A binder for this site on the alkylated DNA repair dioxygenase AlkB faces a problem of mixed chemistry. The surface is mostly helical, and its leucines, isoleucines and alanines lie among amides, hydroxyls and charges of both signs. Covering the nonpolar groups means taking water from polar neighbours, which then need new partners.

The target sequence is: MTERFVSRHDEPLTSNDLEICQRALDGILARLKVGKDTEEAQRAAAIIIELYRQGVHQDKQLVELAAVARGVGNPD

The starting antibody Fv is: VH: QVHLVQSGAEVKKPGASVKVSCKASGYTFTDHIMHWVRQAPGQRLEWMGWILPILGLTRYSQKFQDRVTITRDTSASTAYMELSSLRSEDTAVYYCALTIVSSTGSRLEIWGQGTMVTVSS VL: DIVMTQSPDSLAVSLGERATINCKSSQNLYYSNRGKNALAWYQQKPGQPPKLLFYWASTRASGVPDRFSGSGSGTDFTLTISSLQAEDVAVYYCHQSNQNPETFGGGTKVEIK

A model of the two together, with the target as the first chain:
Amino acid sequence: MTERFVSRHDEPLTSNDLEICQRALDGILARLKVGKDTEEAQRAAAIIIELYRQGVHQDKQLVELAAVARGVGNPD
Amino acid sequence: QVHLVQSGAEVKKPGASVKVSCKASGYTFTDHIMHWVRQAPGQRLEWMGWILPILGLTRYSQKFQDRVTITRDTSASTAYMELSSLRSEDTAVYYCALTIVSSTGSRLEIWGQGTMVTVSS
Amino acid sequence: DIVMTQSPDSLAVSLGERATINCKSSQNLYYSNRGKNALAWYQQKPGQPPKLLFYWASTRASGVPDRFSGSGSGTDFTLTISSLQAEDVAVYYCHQSNQNPETFGGGTKVEIK
């Protein structure tokens, strides 16, 4: 079954929504070798949450888009 | 292996506040959403809210949102629930609990032992 | 808020017989981002915290005996104990996580007849 993203931006995030975000965070932190108790991890989490609110609900796609967003926004 | 250990029982007067702690061990504290749920004597379980510890992001039941504050201290692997303006109806056992974990190899759903809060004159 | 209604309120069943507990939600619990129903079952014995039995309606939690089964979808859900044992005497609660606030059913007390 192939579906486009289901928009839920008018509804508060549920704990199930946050589980998807947490899995994506775990994936990007492992790829980038970033520790979970770092400011970098907090920024990645915020990016993933925002992508989720905008309709990106697949954890693999969240990882890929967050990696792109992080790289563009941080020249340091 | 995974443990949630809550602070001890409390007796409070109406109008006071209570702060219950929930110390987590056996997992990385920021990996899971933590819920707070209470149960008055002989009554059903009642959800109060959750916290996403990595960001401190919270959501509260509308019933409690003016009186409840959920916080965490990631360095201590501890979450806190504070309920203010206590009434006799707030007499209950308060639990912390982890949400359902759907990550690889984990199906843990862990509850703290409960903290009895008694509100009486 | 999603109202969770359990039936019956109490249930007396002979040892070895089937116990059936129903839970009805006021709104559909289908969570499209996982393709599953956001419903869980808990067992609670006196003086103890709740113990998770099932999540996603029918997924068995670790350590839950085979005599327990969870089923249903949408708004109608069932917890079944195929052959009641003495240790199954408890109150059982359904729980939805599909909408904030998360809500619980009123409970079903299961006793030995």

All the structures and outcomes here are predicted by a model, and none comes from an experiment. Numbering runs sequentially along each chain and follows no antibody scheme. Binder residues are marked VH or VL, and unmarked residues belong to the target. Each mutant is made from, and compared with, the best design so far, called the parent.

## Mutant 1: VH 30 and 35, VL 31

What follows from VH T30H/H35T with VL Y31V? The backbone of VH T30 hydrogen-bonds to Q22, and VH H35 grazes S15. VL Y31, in CDR-L1, rests against N16, D17 and I20, with hydrogen bonds to D17, Y52 and the backbone of N16 and D17.

The mutant scores below the parent and has no reliable pose. Valine lacks tyrosine's ring and hydroxyl, a plausible cost, although the other replacements may contribute.

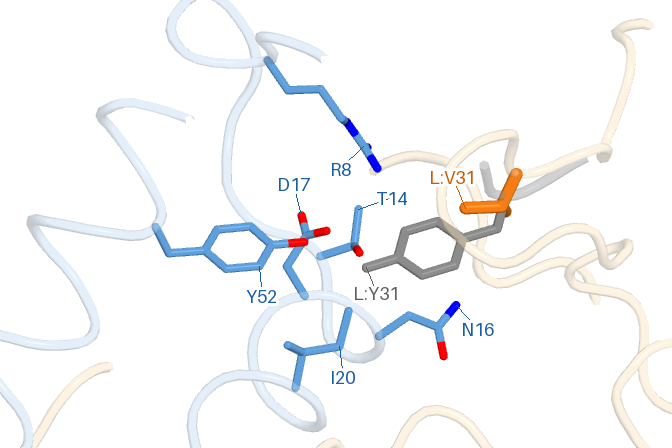
VL Y31V is laid onto the parent's pose near N16, D17, I20 and Y52, with the old side chain gray, the new one orange and target residues blue. Throughout, dashed lines are the polar contacts of just the one model drawn; some don't hold up in repeat predictions, and the text doesn't count them.

## Mutant 2: VH 54, VL 34 and 102

How does VH I54L fare alongside VL R34H/E102D? VH I54, in CDR-H2, covers A41, Q42 and A45. VL R34 touches I20 near the similarly charged R23, and VL E102, in CDR-L3, hydrogen-bonds to S15.

This combination scores far below the parent, and its placement is uncertain. Even conservative replacements alter geometry: leucine branches differently, and aspartate may fall short of S15. No single cause is isolated.

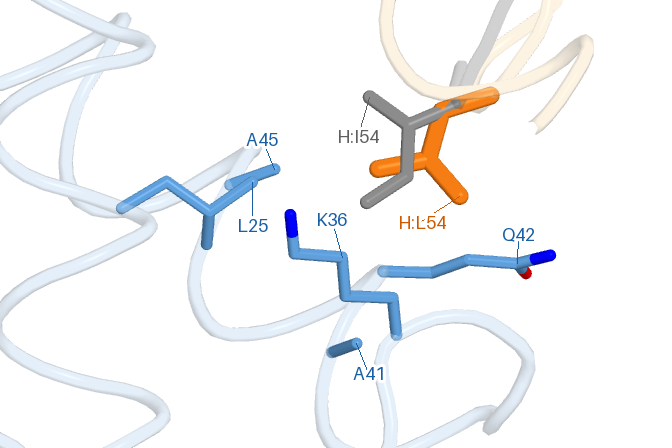
VH I54L is shown with A41, Q42 and A45.

## Mutant 3: VH 57 and 99

What does VH L57W/T99S do? VH L57, in CDR-H2, only brushes R53, and VH T99, in CDR-H3, just reaches E19.

It scores far below the parent, with no dependable pose. Such light contacts do not explain the drop, though tryptophan might be too bulky here.

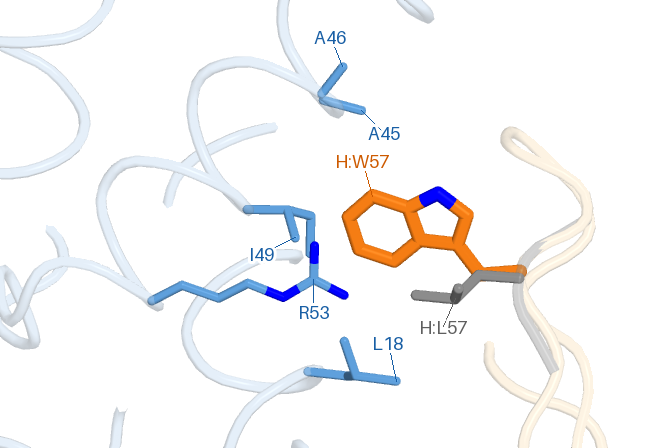
VH L57W is overlaid on the parent's pose near L18, I49 and R53.

## Mutant 4: VH 50

VH W50, in CDR-H2, lies against L18. What happens when VH W50F shrinks its ring system?

The mutant scores above the parent and takes its place. Phenylalanine contacts T14 and S15 as well as L18, while VH I33 now meets E19 and VH L57 meets L18. The smaller ring probably lets the surrounding surface settle closer to the start of this target helix.

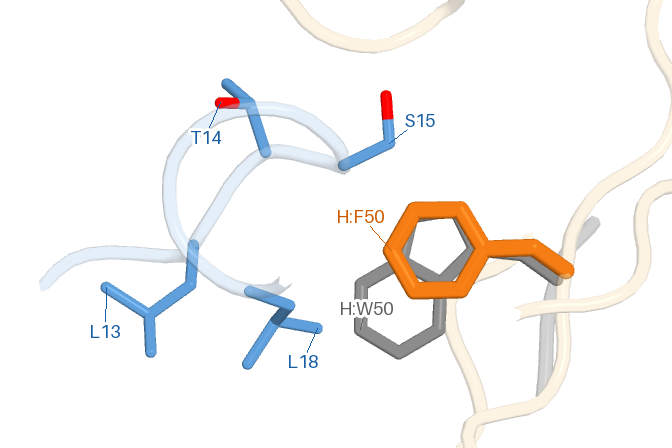
VH W50F appears beside L13, T14, S15 and L18.

## Mutant 5: VH 28, VL 100 and 102

Where does VH T28S with VL N100S/E102Y land? VH T28 touches K36. In CDR-L3, VL N100 contacts T14 and hydrogen-bonds to the L13 backbone, while VL E102 bonds to S15.

It scores far below the parent and cannot be placed with confidence. Serine may be too short for the backbone bond, and tyrosine may crowd S15, but these effects cannot be separated.

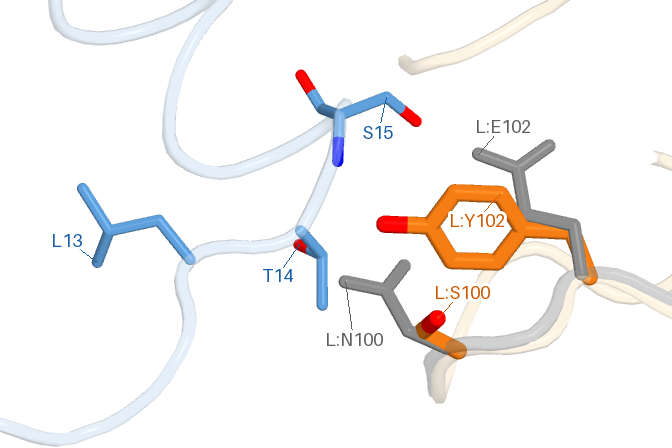
VL N100S/E102Y is laid onto the parent's pose beside L13, T14 and S15.

## Mutant 6: VH 50, VL 33

What comes of pairing VH F50W with VL N33D? VH F50 covers T14, S15 and L18. VL N33, in CDR-L1, leans on H57 and hydrogen-bonds to both H57 and Y52.

The pair scores far below the parent, without a trustworthy pose. Restoring tryptophan undoes the earlier gain, and aspartate may add repulsion from nearby D17.

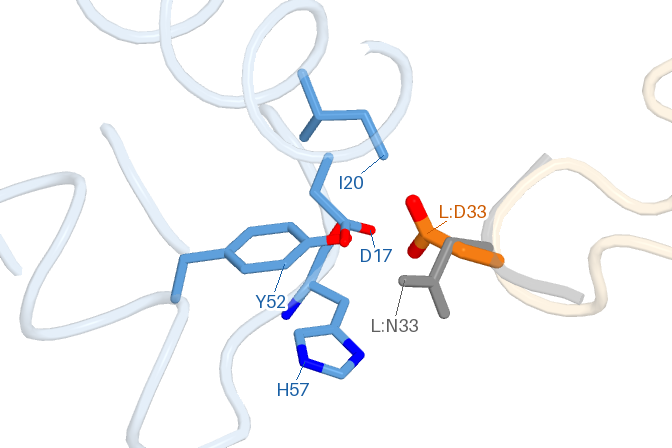
VL N33D is overlaid on the parent's pose with D17, I20, Y52 and H57.

## Mutant 7: VH 102

VH S102, in CDR-H3, has no lasting contact with the target. What does a negative charge, through VH S102E, change?

The mutant scores about level with the parent, which is kept. Glutamate finds no steady partner either, so it probably stays in solvent.

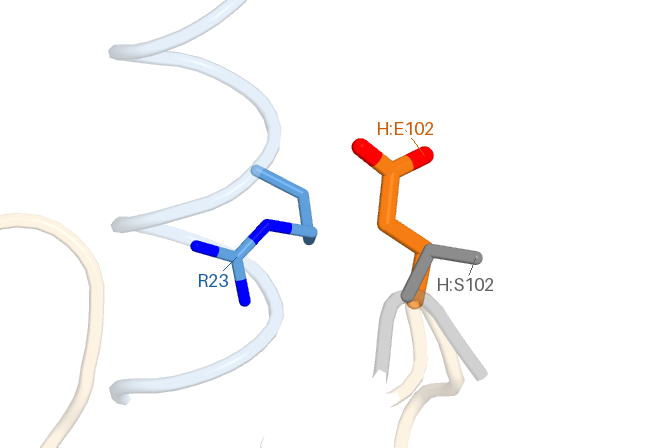
VH S102E is drawn with R23.

## Mutant 8: VH 52, VL 100

How do VH L52V and VL N100Q perform together? VH L52 skims L18, Q22 and I49, while VL N100 bonds to the L13 backbone and touches T14.

Together they score below the parent. Glutamine keeps the backbone bond but loses the packing against T14, valine no longer reaches I49, and VH D31 stops resting on K36. A looser fit is the likely cost, with either replacement possibly responsible.

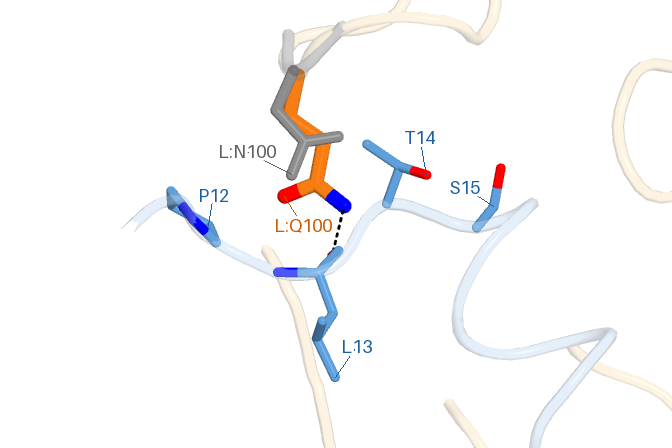
VL N100Q is shown beside P12, L13, T14 and S15.

## Mutant 9: VH 102, VL 33

What is the effect of two arginines, VH S102R and VL N33R? The serine has no steady partner, whereas the asparagine hydrogen-bonds to Y52 and H57.

Scoring above the parent, this mutant becomes the new one. VH R102 lies along Q22, R23 and D26 and forms a salt bridge with D26, despite the positive K36 nearby. VL R33 keeps the hydrogen bonds, presses against Y52 and H57, and pairs with D17. In CDR-H2, VH L52 gains packing with Q22 and VH L55 with A46, while VH L57 leaves L18. Long cationic side chains plausibly suit these aspartates, although neither arginine is tested alone.

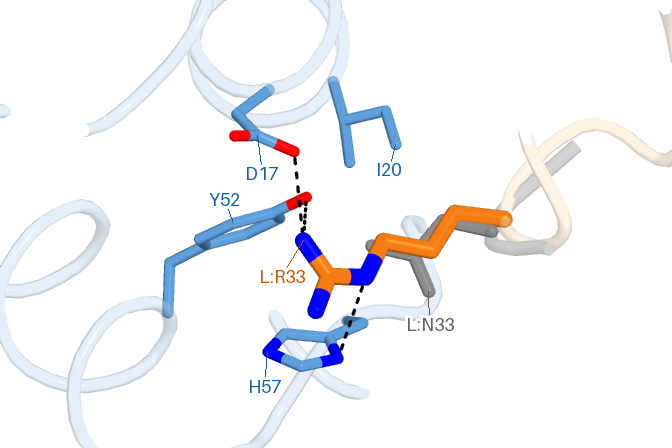
VL N33R appears with D17, I20, Y52 and H57.

## Mutant 10: VL 34

VL R34 touches I20 and forms a salt bridge with D59, but also sits near the positive R23. How does VL R34N compare?

It scores roughly the same, so the parent stays. Asparagine makes no persistent contact, and contacts elsewhere are both gained and lost. Relief from repulsion may offset the lost attractions.

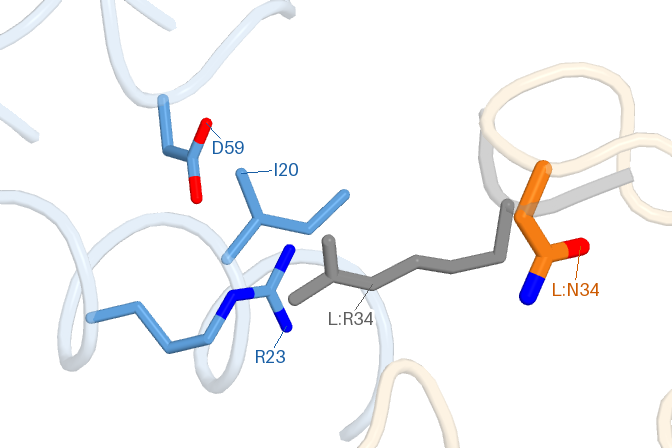
VL R34N is drawn with I20, R23 and D59.

## Mutant 11: VH 52

What happens when VH L52K puts a charge where leucine rests against Q22?

The result scores below the parent, even though lysine hydrogen-bonds to Q22. That bond may not repay the cost of drawing a charged group out of water near L18 and I49.

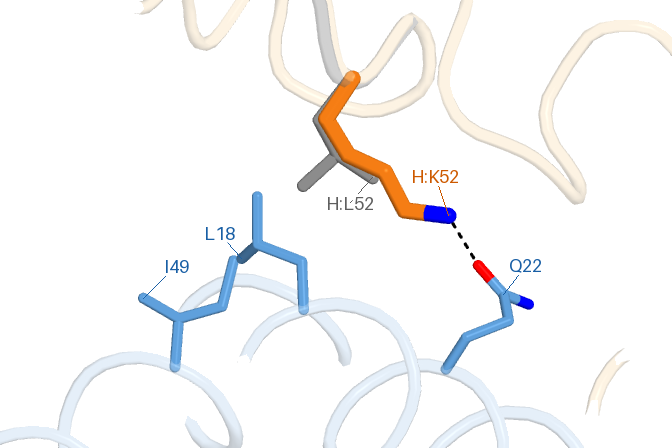
VH L52K is shown among L18, Q22 and I49.

## Mutant 12: VH 55

VH L55 sits on the target helix bearing Q42, A45 and A46. What does VH L55Y make of this surface?

It scores neither clearly above nor below the parent and is not kept. Tyrosine shifts to A45, A46 and I49. Its neighbours VH L52 and VH I54 pick up L18 and L25 respectively, while VH D31 loses its bond to Q22 and its packing with K36. The exchanges appear to cancel.

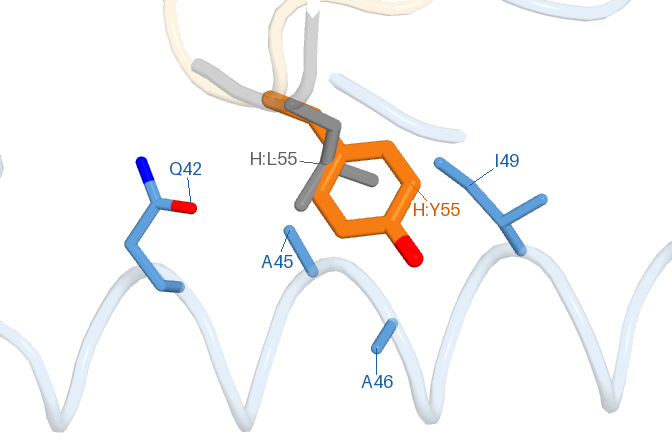
VH L55Y appears beside Q42, A45, A46 and I49.

## Mutant 13: VH 59 and 100, VL 34

How does VH R59W/I100V do with VL R34N? VH R59, in CDR-H2, lies near another positive charge, R53. VH I100 has no stable target contact, and VL R34 meets I20 and D59 close to R23.

This mutant scores above the parent, and all three replacements carry forward. VH W59 covers L13 and L18, while VH V100 and VL N34 have no steady partners. VL W56 gains contact with N16, and the losses include the salt bridge from VL R33 to D17. Trading charge repulsion for nonpolar packing is the likeliest explanation, since VL R34N alone makes little difference, but a contribution from VH I100V remains possible.

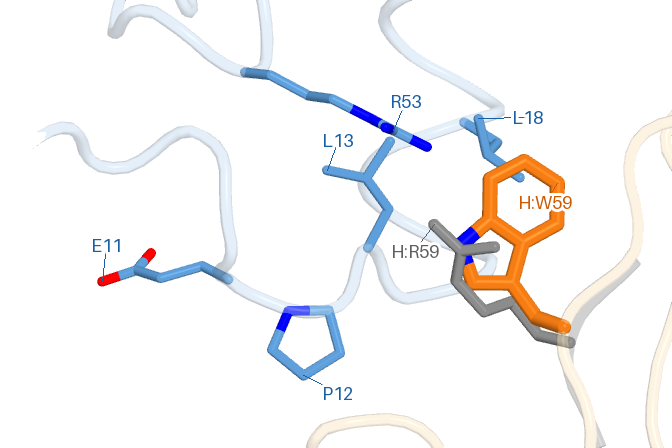
VH R59W is shown with L13, L18 and R53.

## Mutant 14: VH 102 and 106, VL 33

What results from the nonpolar replacements VH R102W/S106L and VL R33M? VH R102 spans Q22, R23 and its salt-bridge partner D26. VH S106, also in CDR-H3, hydrogen-bonds to S15 and, through its own backbone, to N16. VL R33 bonds to Y52 and H57 and touches I20.

The mutant scores far below the parent. Neither new VH residue holds a target contact, and methionine keeps the packing with I20 and H57 but loses the hydrogen bonds. Nonpolar bulk apparently cannot stand in for this set of polar interactions.

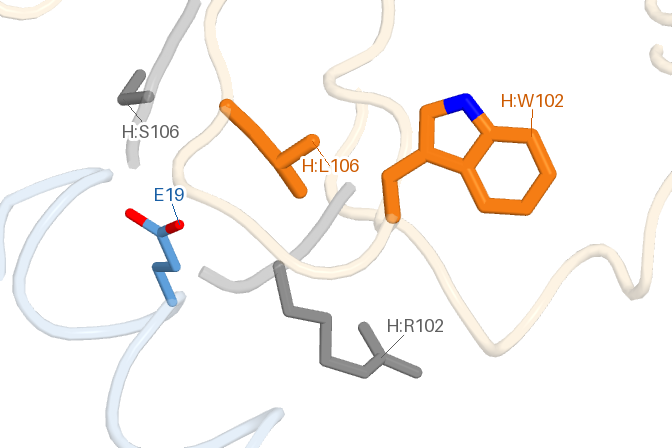
VH R102W/S106L is drawn near E19, with the parent laid onto the mutant's pose.

## Mutant 15: VH 52 and 54, VL 98

Where does VH L52V/I54T with VL N98Y rank? VH L52 contacts Q22, VH I54 covers A41, Q42 and A45, and VL N98 grazes T14.

It scores far below the parent, and no reliable pose emerges. The shorter CDR-H2 side chains, one now polar, may cover the helices poorly, although the added tyrosine could also interfere.

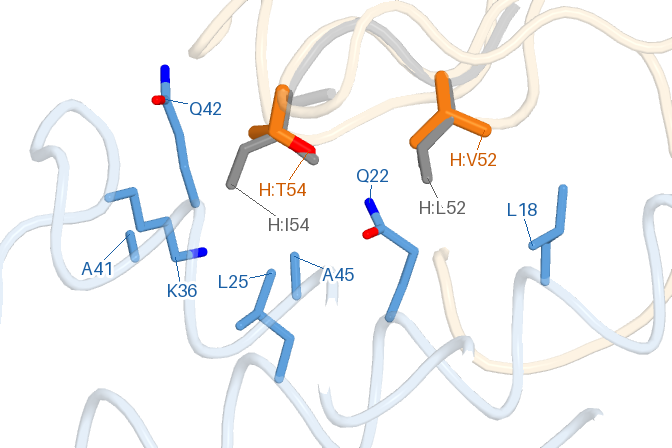
VH L52V/I54T is laid onto the parent's pose near Q22, A41, Q42 and A45.

## Mutant 16: VH 30 and 106

What does VH T30G/S106P bring? VH T30 now only brushes Q22 and K36, while VH S106 hydrogen-bonds to S15 and N16.

The pair scores far below the parent. Glycine still skims Q22, and proline touches N16 but makes neither bond. VH W59 also loses L13 and L18, and VH R102 loses R23. Proline lacks both a hydroxyl and a backbone NH, and either replacement could reshape a loop, which may explain the more distant losses.

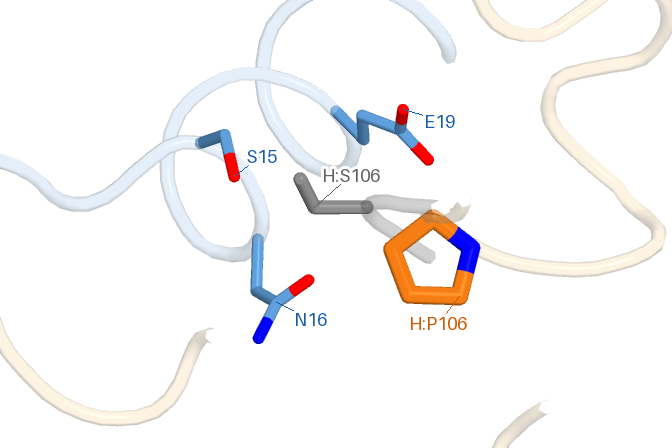
VH S106P appears with S15, N16 and E19.

## The resulting design

The best design is mutant 13, which carries VH W50F/R59W/I100V/S102R and VL N33R/R34N. It scores far above the starting antibody, and its interface is predicted with confidence.

Its sequence is: VH: QVHLVQSGAEVKKPGASVKVSCKASGYTFTDHIMHWVRQAPGQRLEWMGFILPILGLTWYSQKFQDRVTITRDTSASTAYMELSSLRSEDTAVYYCALTVVRSTGSRLEIWGQGTMVTVSS VL: DIVMTQSPDSLAVSLGERATINCKSSQNLYYSRNGKNALAWYQQKPGQPPKLLFYWASTRASGVPDRFSGSGSGTDFTLTISSLQAEDVAVYYCHQSNQNPETFGGGTKVEIK

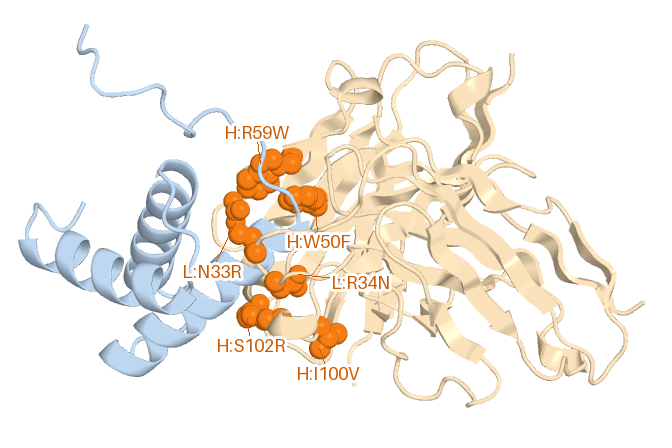
The whole final complex shows the target in pale blue, the binder in pale orange and side chains that differ from the start as orange spheres.

## What this target wants

Around L13 and L18, the predictions favor aromatic rings sized to their positions: phenylalanine at VH 50, the only gain isolated by a single replacement, and probably tryptophan at VH 59. They favor keeping leucine at VH 52 against Q22, and nonpolar side chains at VH 54 and VH 55 along the helix from A41 to A46. VH 55 also accepts tyrosine.

The polar stretch from S15 to D17 appears to want well-placed hydrogen-bond partners, supplied by VH S106, VL Y31, VL S97 and VL E102, with VL N100 holding the nearby L13 backbone. Arginines at VH 102 and VL 33 are favored as a pair, the first reaching D26 and the second Y52 and H57, while VH D31 complements K36. VL 34 needs no steady contact.

The predictions disfavor lysine at VH 52. With less certainty, because the replacements come in groups, they also argue against shortening VH 52 or VH 54, adding bulk at VH 57, placing an acid at VL 33, and giving up the hydrogen bonds around S15 and N16 for nonpolar side chains.